# Substitutions in an antibody Fv against an Azospirillum SPOR domain-containing protein

Target, a SPOR domain-containing protein from an unclassified Azospirillum: RAAPAATPAPTPAVVGGSGGWRVQLASVRSEGEAAAEWRRLAGRHSDALGGLSMHVAKVDLGPKGVFYRVQGAGADEARAKSVCAQLRAQNVGCVVVRP

Starting Fv, with heavy (HC) and light (LC) chains each numbered sequentially: VH: EVQLQESGPSLVKPSQTLSLTCSVTGDSIRRHAYSWIRKFPGNKLEYMGYISSSGMTAYHPSLKSRISITRDTSKNQHYLQLSSVTTEDTATYYCANAALDYWGEGTLVTVSA VL: DIVLTQSPATLSVTPGDSVSLSCRASQSVLKFLHWYQQKSHESPRLLIKYISTLESGIPSRFSGSGSGTDFTLSINSVETEDFGMYFCQQGFDYIYTFGGGTKLEIK

In silico complex, binder last:
Amino acid sequence: RAAPAATPAPTPAVVGGSGGWRVQLASVRSEGEAAAEWRRLAGRHSDALGGLSMHVAKVDLGPKGVFYRVQGAGADEARAKSVCAQLRAQNVGCVVVRP
Amino acid sequence: EVQLQESGPSLVKPSQTLSLTCSVTGDSIRRHAYSWIRKFPGNKLEYMGYISSSGMTAYHPSLKSRISITRDTSKNQHYLQLSSVTTEDTATYYCANAALDYWGEGTLVTVSA
Amino acid sequence: DIVLTQSPATLSVTPGDSVSLSCRASQSVLKFLHWYQQKSHESPRLLIKYISTLESGIPSRFSGSGSGTDFTLSINSVETEDFGMYFCQQGFDYIYTFGGGTKLEIK
């Protein structure tokens, strides 16, 4: 018996449950830059990043200053790896982030 | 057209730090990620790591304690440093873009007393 | 690390022969399997990306096939310029790995 055609479920907000893997795409100097960079990358790479949500991680690196890590959230491990593999093949840096 | 060129010393003594430069033309290193790869005698290729367009790095775990990839965006160059080298680090070193579709010419580095 | 095993290690052929080179991955790499050619004293050159997509400027006599863990590079009617090393490379895992290579040489 054929399964009904899958309708993509809305991606739930990531709140530390299953699918807590992320992909890190950039590290920038302000929240405004982080949001802009996410919009640029998610728009240009919608095949890879569609369904992931923006997550910005603020990191204080002491003498180097404060950075805002631009991340796509809401993936499981397999999705995060596949997203990074696809982006890196297009010359876009990407690091898988464990939950 | 993107072009990459490695430069640096061809001979390094054991325990020293190997330092190489990759000069990029035809692209800005602010836009794309770049990688270092080495080829050992016997044709074994090893991916060493990369530096992203924002300056974030990722390294092969076996090299993590010894490797550093950095960049100077004003010179459009990125750099490989590998500390505490042994004769087993003798290889041809290549820089490439992250997609590995553009490679430098490679530079042979011999580690010998 | 994902191990890529290439076979045969050496393939001796006459120009005009058609050949296939094998690459087997120790685990699935999905579609992220790429093929490179390296001639003596040259840098690796990307031939095929994503299993079967021919890179711009690569002759149509090259083709790729396979899925998951088993992959093949085929060359229809080998030309003298094709002799050299061929490597597969996986771009799926955090750490890219390469196969040990197949040497294509003149018989």

All structures were predicted, and every binding outcome was computed from them rather than measured.

Round 1. HC p.Met56Gln replaced a CDR-H2 methionine that grazed Gln24, in a target strand. Predicted binding worsened relative to the parent, the best design so far, which was kept. The variant could not be placed reliably on the target. A polar amide may suit this strand surface less well than a nonpolar chain.

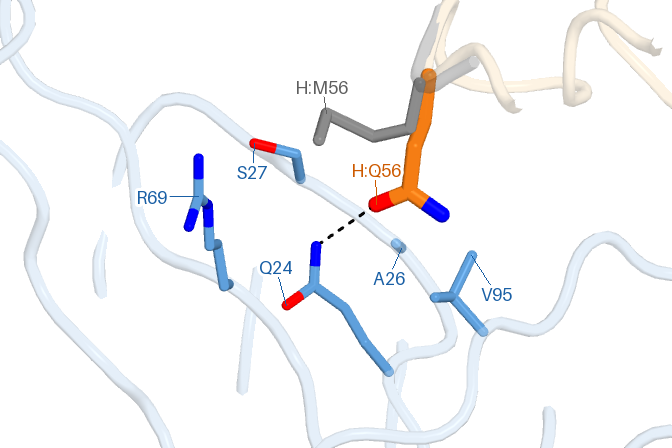
HC p.Met56Gln near target Gln24, Ala26 and Ser27, with the old side chain gray, the new one orange and target residues blue. Here and below, any dashes link polar atoms that lie close in one sampled model; only those that persist from model to model count as bonds in the text.

Round 2. HC p.His32Asn + p.Ala98Asp changed CDR-H1 and CDR-H3 residues that both packed against Asn91 in a target loop; Ala98 also hydrogen-bonded to it through its backbone. The pair loosened the predicted hold and was dropped. No dependable pose emerged. Burying a carboxylate could be costly, but this round did not separate the substitutions.

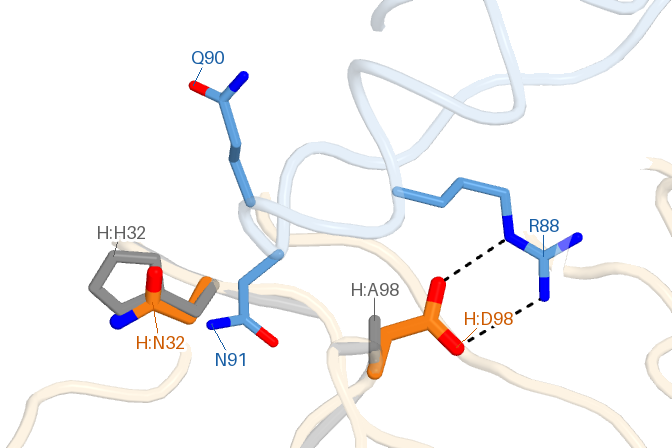
HC p.His32Asn + p.Ala98Asp with target Arg88, Gln90 and Asn91.

Round 3. HC p.Asn97Leu altered another CDR-H3 residue lying against target Asn91. It made the Fv a poorer predicted binder than the parent and was discarded. The binding mode became uncertain. Leucine is close to asparagine in size but has no side-chain hydrogen-bonding groups, suggesting that polarity mattered here.

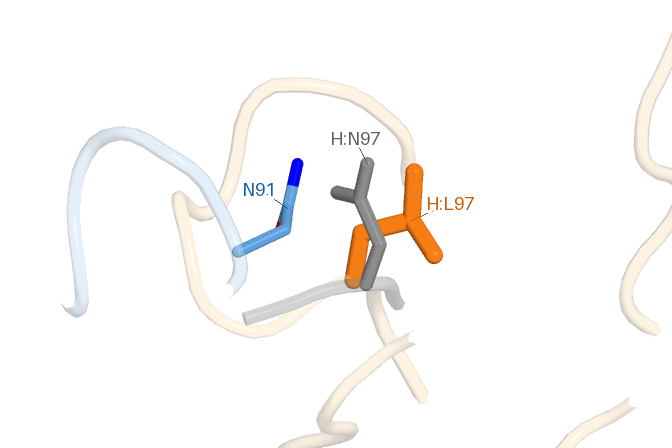
HC p.Asn97Leu beside target Asn91.

Round 4. HC p.Ser54Arg replaced a CDR-H2 serine that rested on target Ala26 and hydrogen-bonded to the backbone of target Ser27. The computed outcome was strongly negative, and the parent stayed. No reliable complex was obtained. A long, charged side chain probably could not reproduce the close approach of a small hydroxyl to the strand.

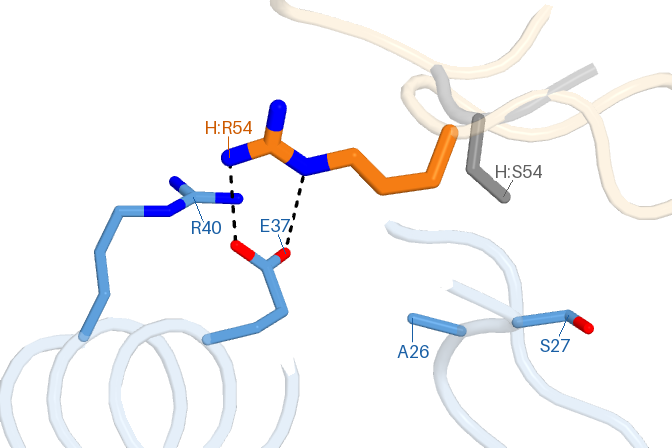
HC p.Ser54Arg with target Ala26, Ser27, Glu37 and Arg40.

Round 5. HC p.Tyr50Arg replaced a CDR-H2 tyrosine that packed against target Arg88 and Gly93 and hydrogen-bonded to the target Cys94 backbone. Predicted binding worsened sharply, and the substitution was rejected. The pose was unresolved. Losing the ring and hydroxyl while adding positive charge near Arg88 was a plausible cause.

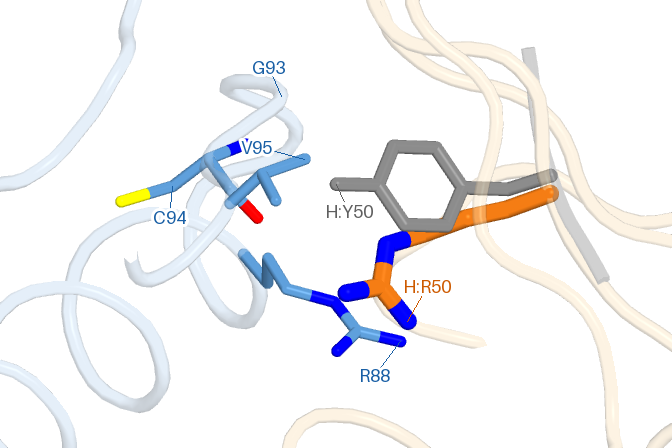
HC p.Tyr50Arg, superposed on the parent's pose, with target Arg88, Gly93, Cys94 and Val95.

Round 6. HC p.Ser54Asn + p.Ala99Leu changed the same strand-binding serine and a CDR-H3 alanine, which touched Ala89 in a target helix and hydrogen-bonded through its backbone to target Asn91. The predicted hold became much looser, so neither was kept. The variant had no trustworthy placement. Both substitutions enlarged small, closely packed residues, and either could have caused crowding.

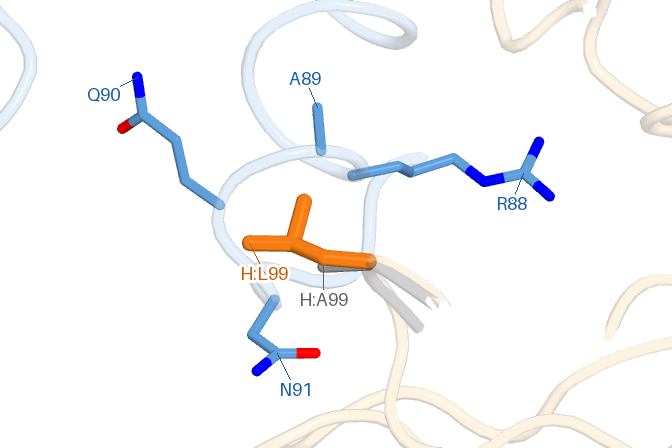
HC p.Ala99Leu, superposed on the parent's pose, with target Arg88 to Asn91.

Round 7. HC p.His32Arg + p.Asn97Gln exchanged two residues packed against target Asn91. The variant was predicted to bind about as well as the parent and was not adopted. Both new side chains still contacted Asn91, and Gln97 hydrogen-bonded to it. Together with round 3, this suggested that HC position 97 preferred an amide but tolerated extra length.

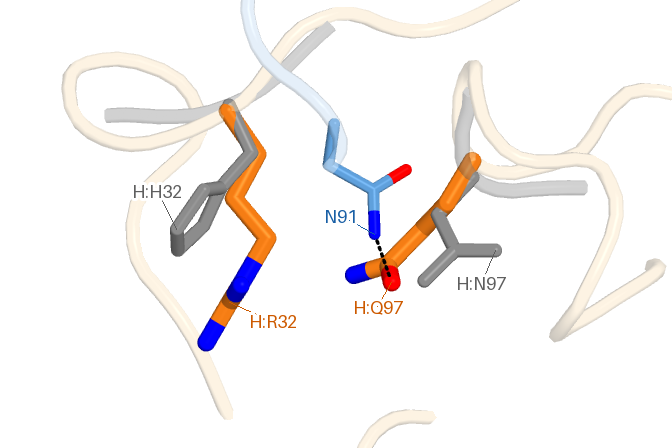
HC p.His32Arg + p.Asn97Gln around target Asn91.

Round 8. HC p.Ala99Leu + LC p.Phe92Met changed the alanine contacting target Ala89 and Asn91, and a CDR-L3 phenylalanine lying against target Lys81. The computed outcome was strongly negative, leaving the parent in place. No credible pose was found. HC Leu99 had now featured in two large losses, consistent with limited space, although it was never tested alone.

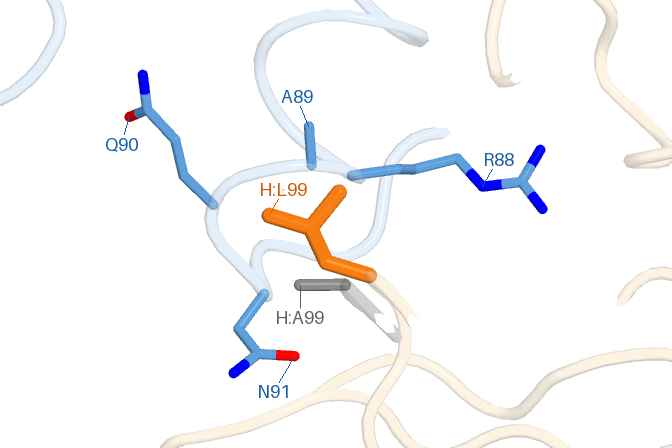
HC p.Ala99Leu, superposed on the parent's pose, near target Arg88, Ala89 and Asn91.

Round 9. LC p.Phe92His + p.Tyr96Asn replaced CDR-L3 aromatics that packed on target Lys81 and Arg88, respectively. Predicted binding deteriorated greatly, and both were dropped. The model gave no firm orientation. Smaller, more polar residues may have covered the aliphatic stems of these basic side chains poorly, but their separate effects were unknown.

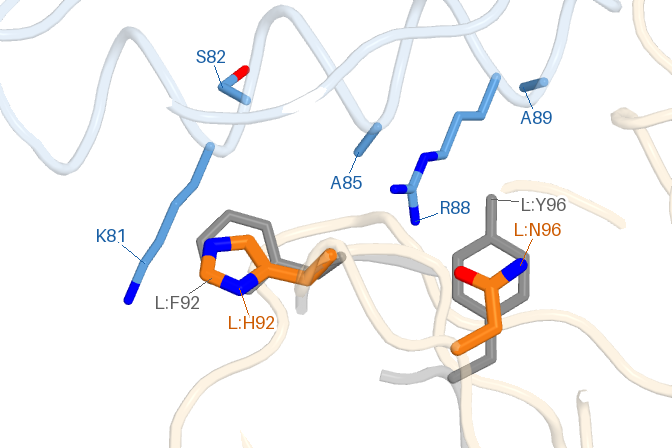
LC p.Phe92His + p.Tyr96Asn with target Lys81, Ala85 and Arg88.

Round 10. LC p.Tyr96Leu changed only the tyrosine against target Arg88. It left the predicted hold about as it was, and the parent was retained. Leu96 still packed on Arg88, which gained hydrogen bonds to the backbones of HC Ala99, LC Gly91 and LC Asp93. The arginine lost its bonds to HC Tyr47 and the LC Tyr94 backbone, and its packing with HC Tyr50. These changes apparently offset one another.

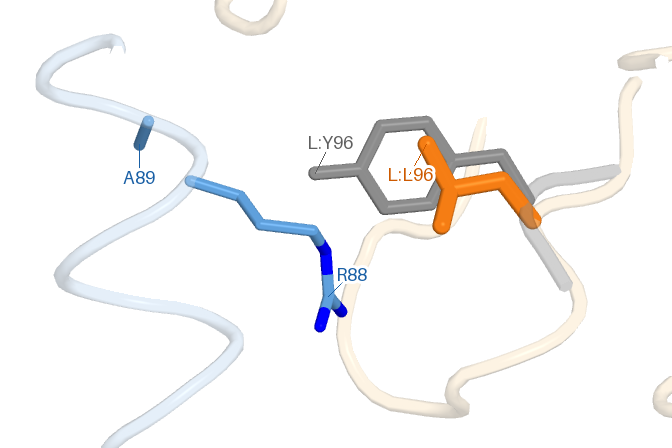
LC p.Tyr96Leu beside target Arg88 and Ala89.

Round 11. LC p.Tyr96Phe removed the hydroxyl from that same Arg88-facing tyrosine. The result was an equivalent predicted binder, which was not carried forward. Phe96 preserved the packing. In this parent, nonpolar bulk seemed sufficient at the position, with neither hydroxyl nor ring essential.

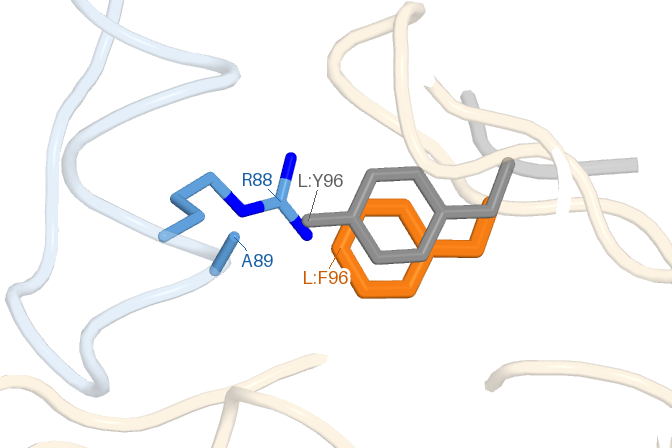
LC p.Tyr96Phe beside target Arg88 and Ala89.

Round 12. HC p.Ala58Leu + p.Ala98Leu enlarged a CDR-H2 alanine that skimmed target Val95 and the CDR-H3 alanine contacting target Asn91. The computed outcome was strongly positive, and the variant became the parent. Leu58 still only skimmed Val95, whereas Leu98 kept the Asn91 contacts and also packed on target Arg88. That arginine gained hydrogen bonds to the LC Phe92 and Asp93 backbones, while losing those to HC Tyr47 and the LC Tyr94 backbone, along with its HC Tyr50 packing. Fuller nonpolar packing may explain the gain, but neither leucine was tested separately.

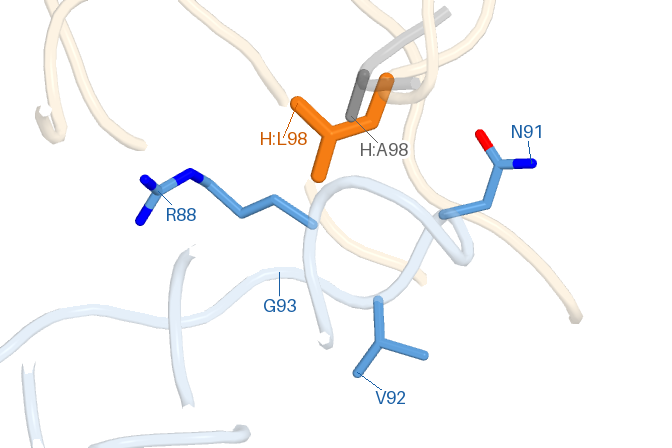
HC p.Ala98Leu with target Arg88, Asn91, Val92 and Gly93.

Round 13. HC p.His32Asn, this time alone, replaced the histidine packed on target Asn91. Predicted binding held, and the parent was unchanged. Asn32 made only marginal contact, so the histidine's packing appeared dispensable. This pointed to HC Asp98 as the likelier liability in round 2, although the parents differed.

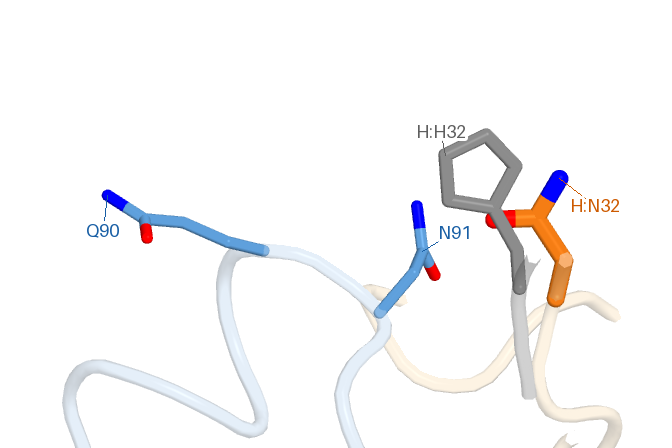
HC p.His32Asn near target Gln90 and Asn91.

Round 14. HC p.Met56Thr + p.Tyr59Trp changed two CDR-H2 residues. Met56 now lay along target Gln24, Leu25, Ala26 and Ser27, while Tyr59 had no consistent target contact. The pair loosened the predicted hold and was discarded. Thr56 reached only Ser27, Trp59 remained off the interface, and HC Asn97 lost a hydrogen bond to target Asn91. Reduced strand coverage was the likely cause, though an indirect effect of Trp59 was not excluded.

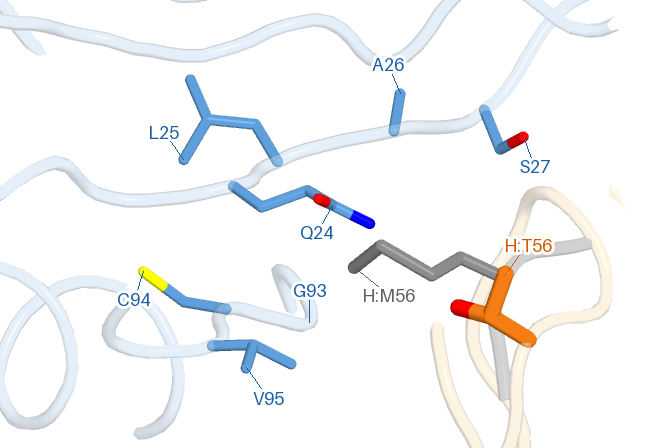
HC p.Met56Thr with target Gln24 to Ser27 and Gly93 to Val95.

Round 15. HC p.Ser52Phe replaced a CDR-H2 serine in slight contact with target Gly93. The Fv remained a comparable predicted binder, so the parent stayed. Phe52 packed on target Leu25, Gly93, Cys94 and Val95, and HC Tyr50 regained contact with target Arg88, but HC Met56 lost Leu25. The ring may partly have taken over surface that was already covered.

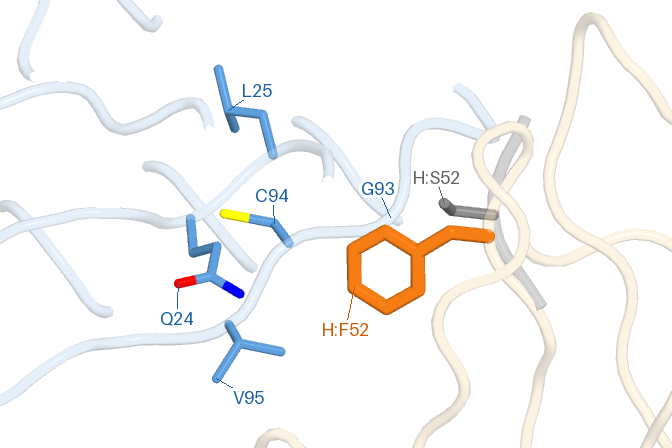
HC p.Ser52Phe with target Gln24, Leu25, Gly93, Cys94 and Val95.

Round 16. LC p.Asp93Gln + p.Tyr94Leu altered adjacent CDR-L3 residues. The Asp93 backbone hydrogen-bonded to target Arg88, which Tyr94 only brushed. The computed outcome was strongly negative, and the pair was rejected. No secure pose resulted. Removing negative charge near Arg88 or reshaping the loop could have been responsible.

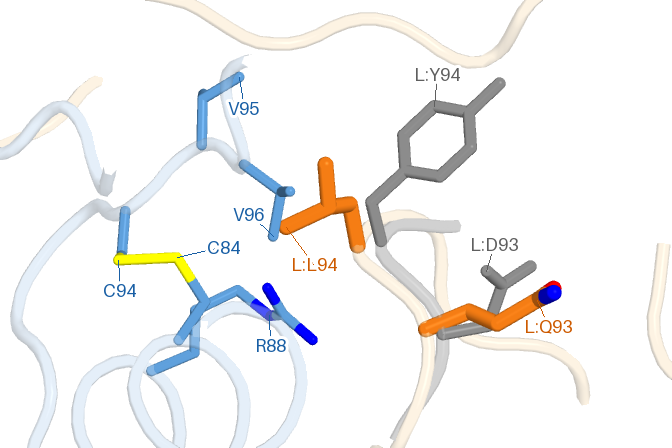
LC p.Asp93Gln + p.Tyr94Leu, superposed on the parent's pose, with target Arg88 and Cys94 to Val96.

Round 17. LC p.Tyr94Asp changed only the tyrosine that brushed target Arg88. Predicted binding improved, and the variant became the parent. Asp94 formed a salt bridge with Arg88, packed on target Val95 and Val96, and hydrogen-bonded to the Val96 backbone. HC Leu58 also settled against Val95, and LC Tyr96 gained a hydrogen bond to Arg88. The short carboxylate probably helped by pairing with the arginine and the neighboring strand at once.

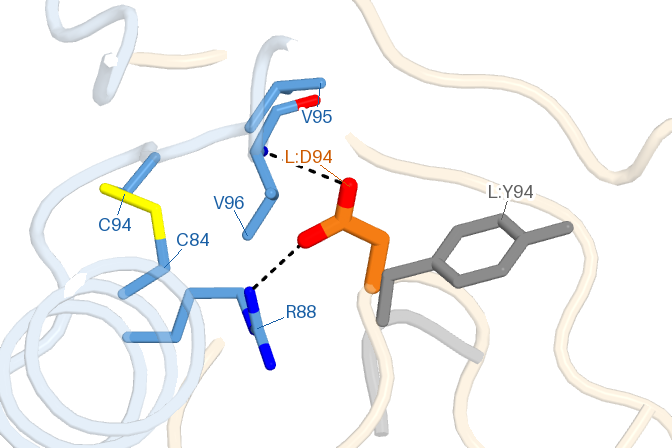
LC p.Tyr94Asp with target Arg88, Val95 and Val96.

Round 18. LC p.Phe32Pro replaced a CDR-L1 phenylalanine resting on Ala85 and Gln86 in a target helix. The predicted hold was essentially unchanged, and the substitution was not kept. Pro32 retained only faint contact with Ala85. The contacts did not explain why this loss was tolerated.

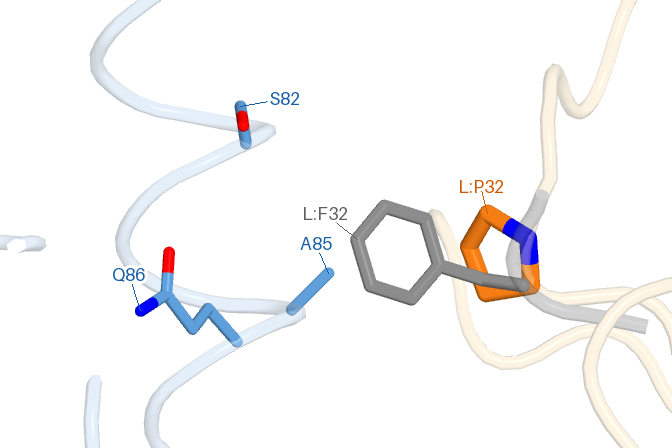
LC p.Phe32Pro near target Ser82, Ala85 and Gln86.

The best design overall carried HC p.Ala58Leu + p.Ala98Leu and LC p.Tyr94Asp. Its interface was modelled with confidence, and it was predicted to bind far better than the starting Fv.

Final sequence: VH: EVQLQESGPSLVKPSQTLSLTCSVTGDSIRRHAYSWIRKFPGNKLEYMGYISSSGMTLYHPSLKSRISITRDTSKNQHYLQLSSVTTEDTATYYCANLALDYWGEGTLVTVSA VL: DIVLTQSPATLSVTPGDSVSLSCRASQSVLKFLHWYQQKSHESPRLLIKYISTLESGIPSRFSGSGSGTDFTLSINSVETEDFGMYFCQQGFDDIYTFGGGTKLEIK

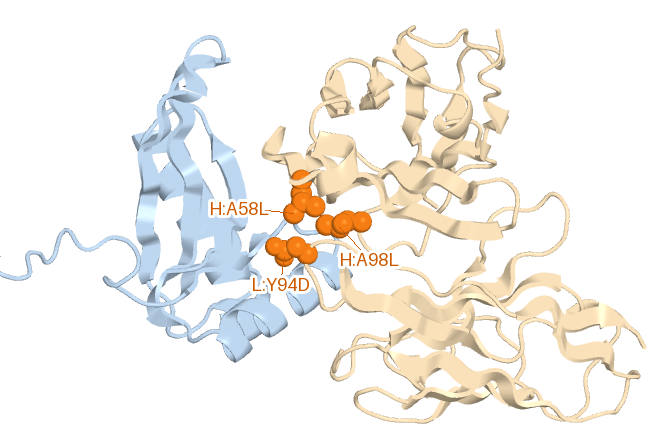
The final complex, with the target pale blue, the Fv pale orange and side chains differing from the start as orange spheres.

The predictions favored an interface centered on target Arg88 and Asn91. Arg88 was best served by an acidic partner at LC Asp94, backbone hydrogen bonds from LC residues 91 to 93, and bulky uncharged packing from HC Tyr50, HC Leu98 and LC Tyr96. Asn91 was held by the backbones of HC Ala33, Leu98 and Ala99, with an amide preferred at HC position 97. Along the target strands, the models favored a small hydroxyl at HC 54, a long nonpolar chain at HC 56 and the HC Tyr50 bond to the Cys94 backbone, while HC Leu58 covered Val95. Position 32 of each chain tolerated change, and a larger residue at HC 52 brought no net benefit.

The predictions argued against arginine at HC 50 or 54, leucine at HC 97 and glutamine at HC 56. With less certainty, because the substitutions came in pairs, they also disfavored acid at HC 98, bulk at HC 99, shortening HC Met56, replacing LC Phe92 and removing the charge of LC Asp93.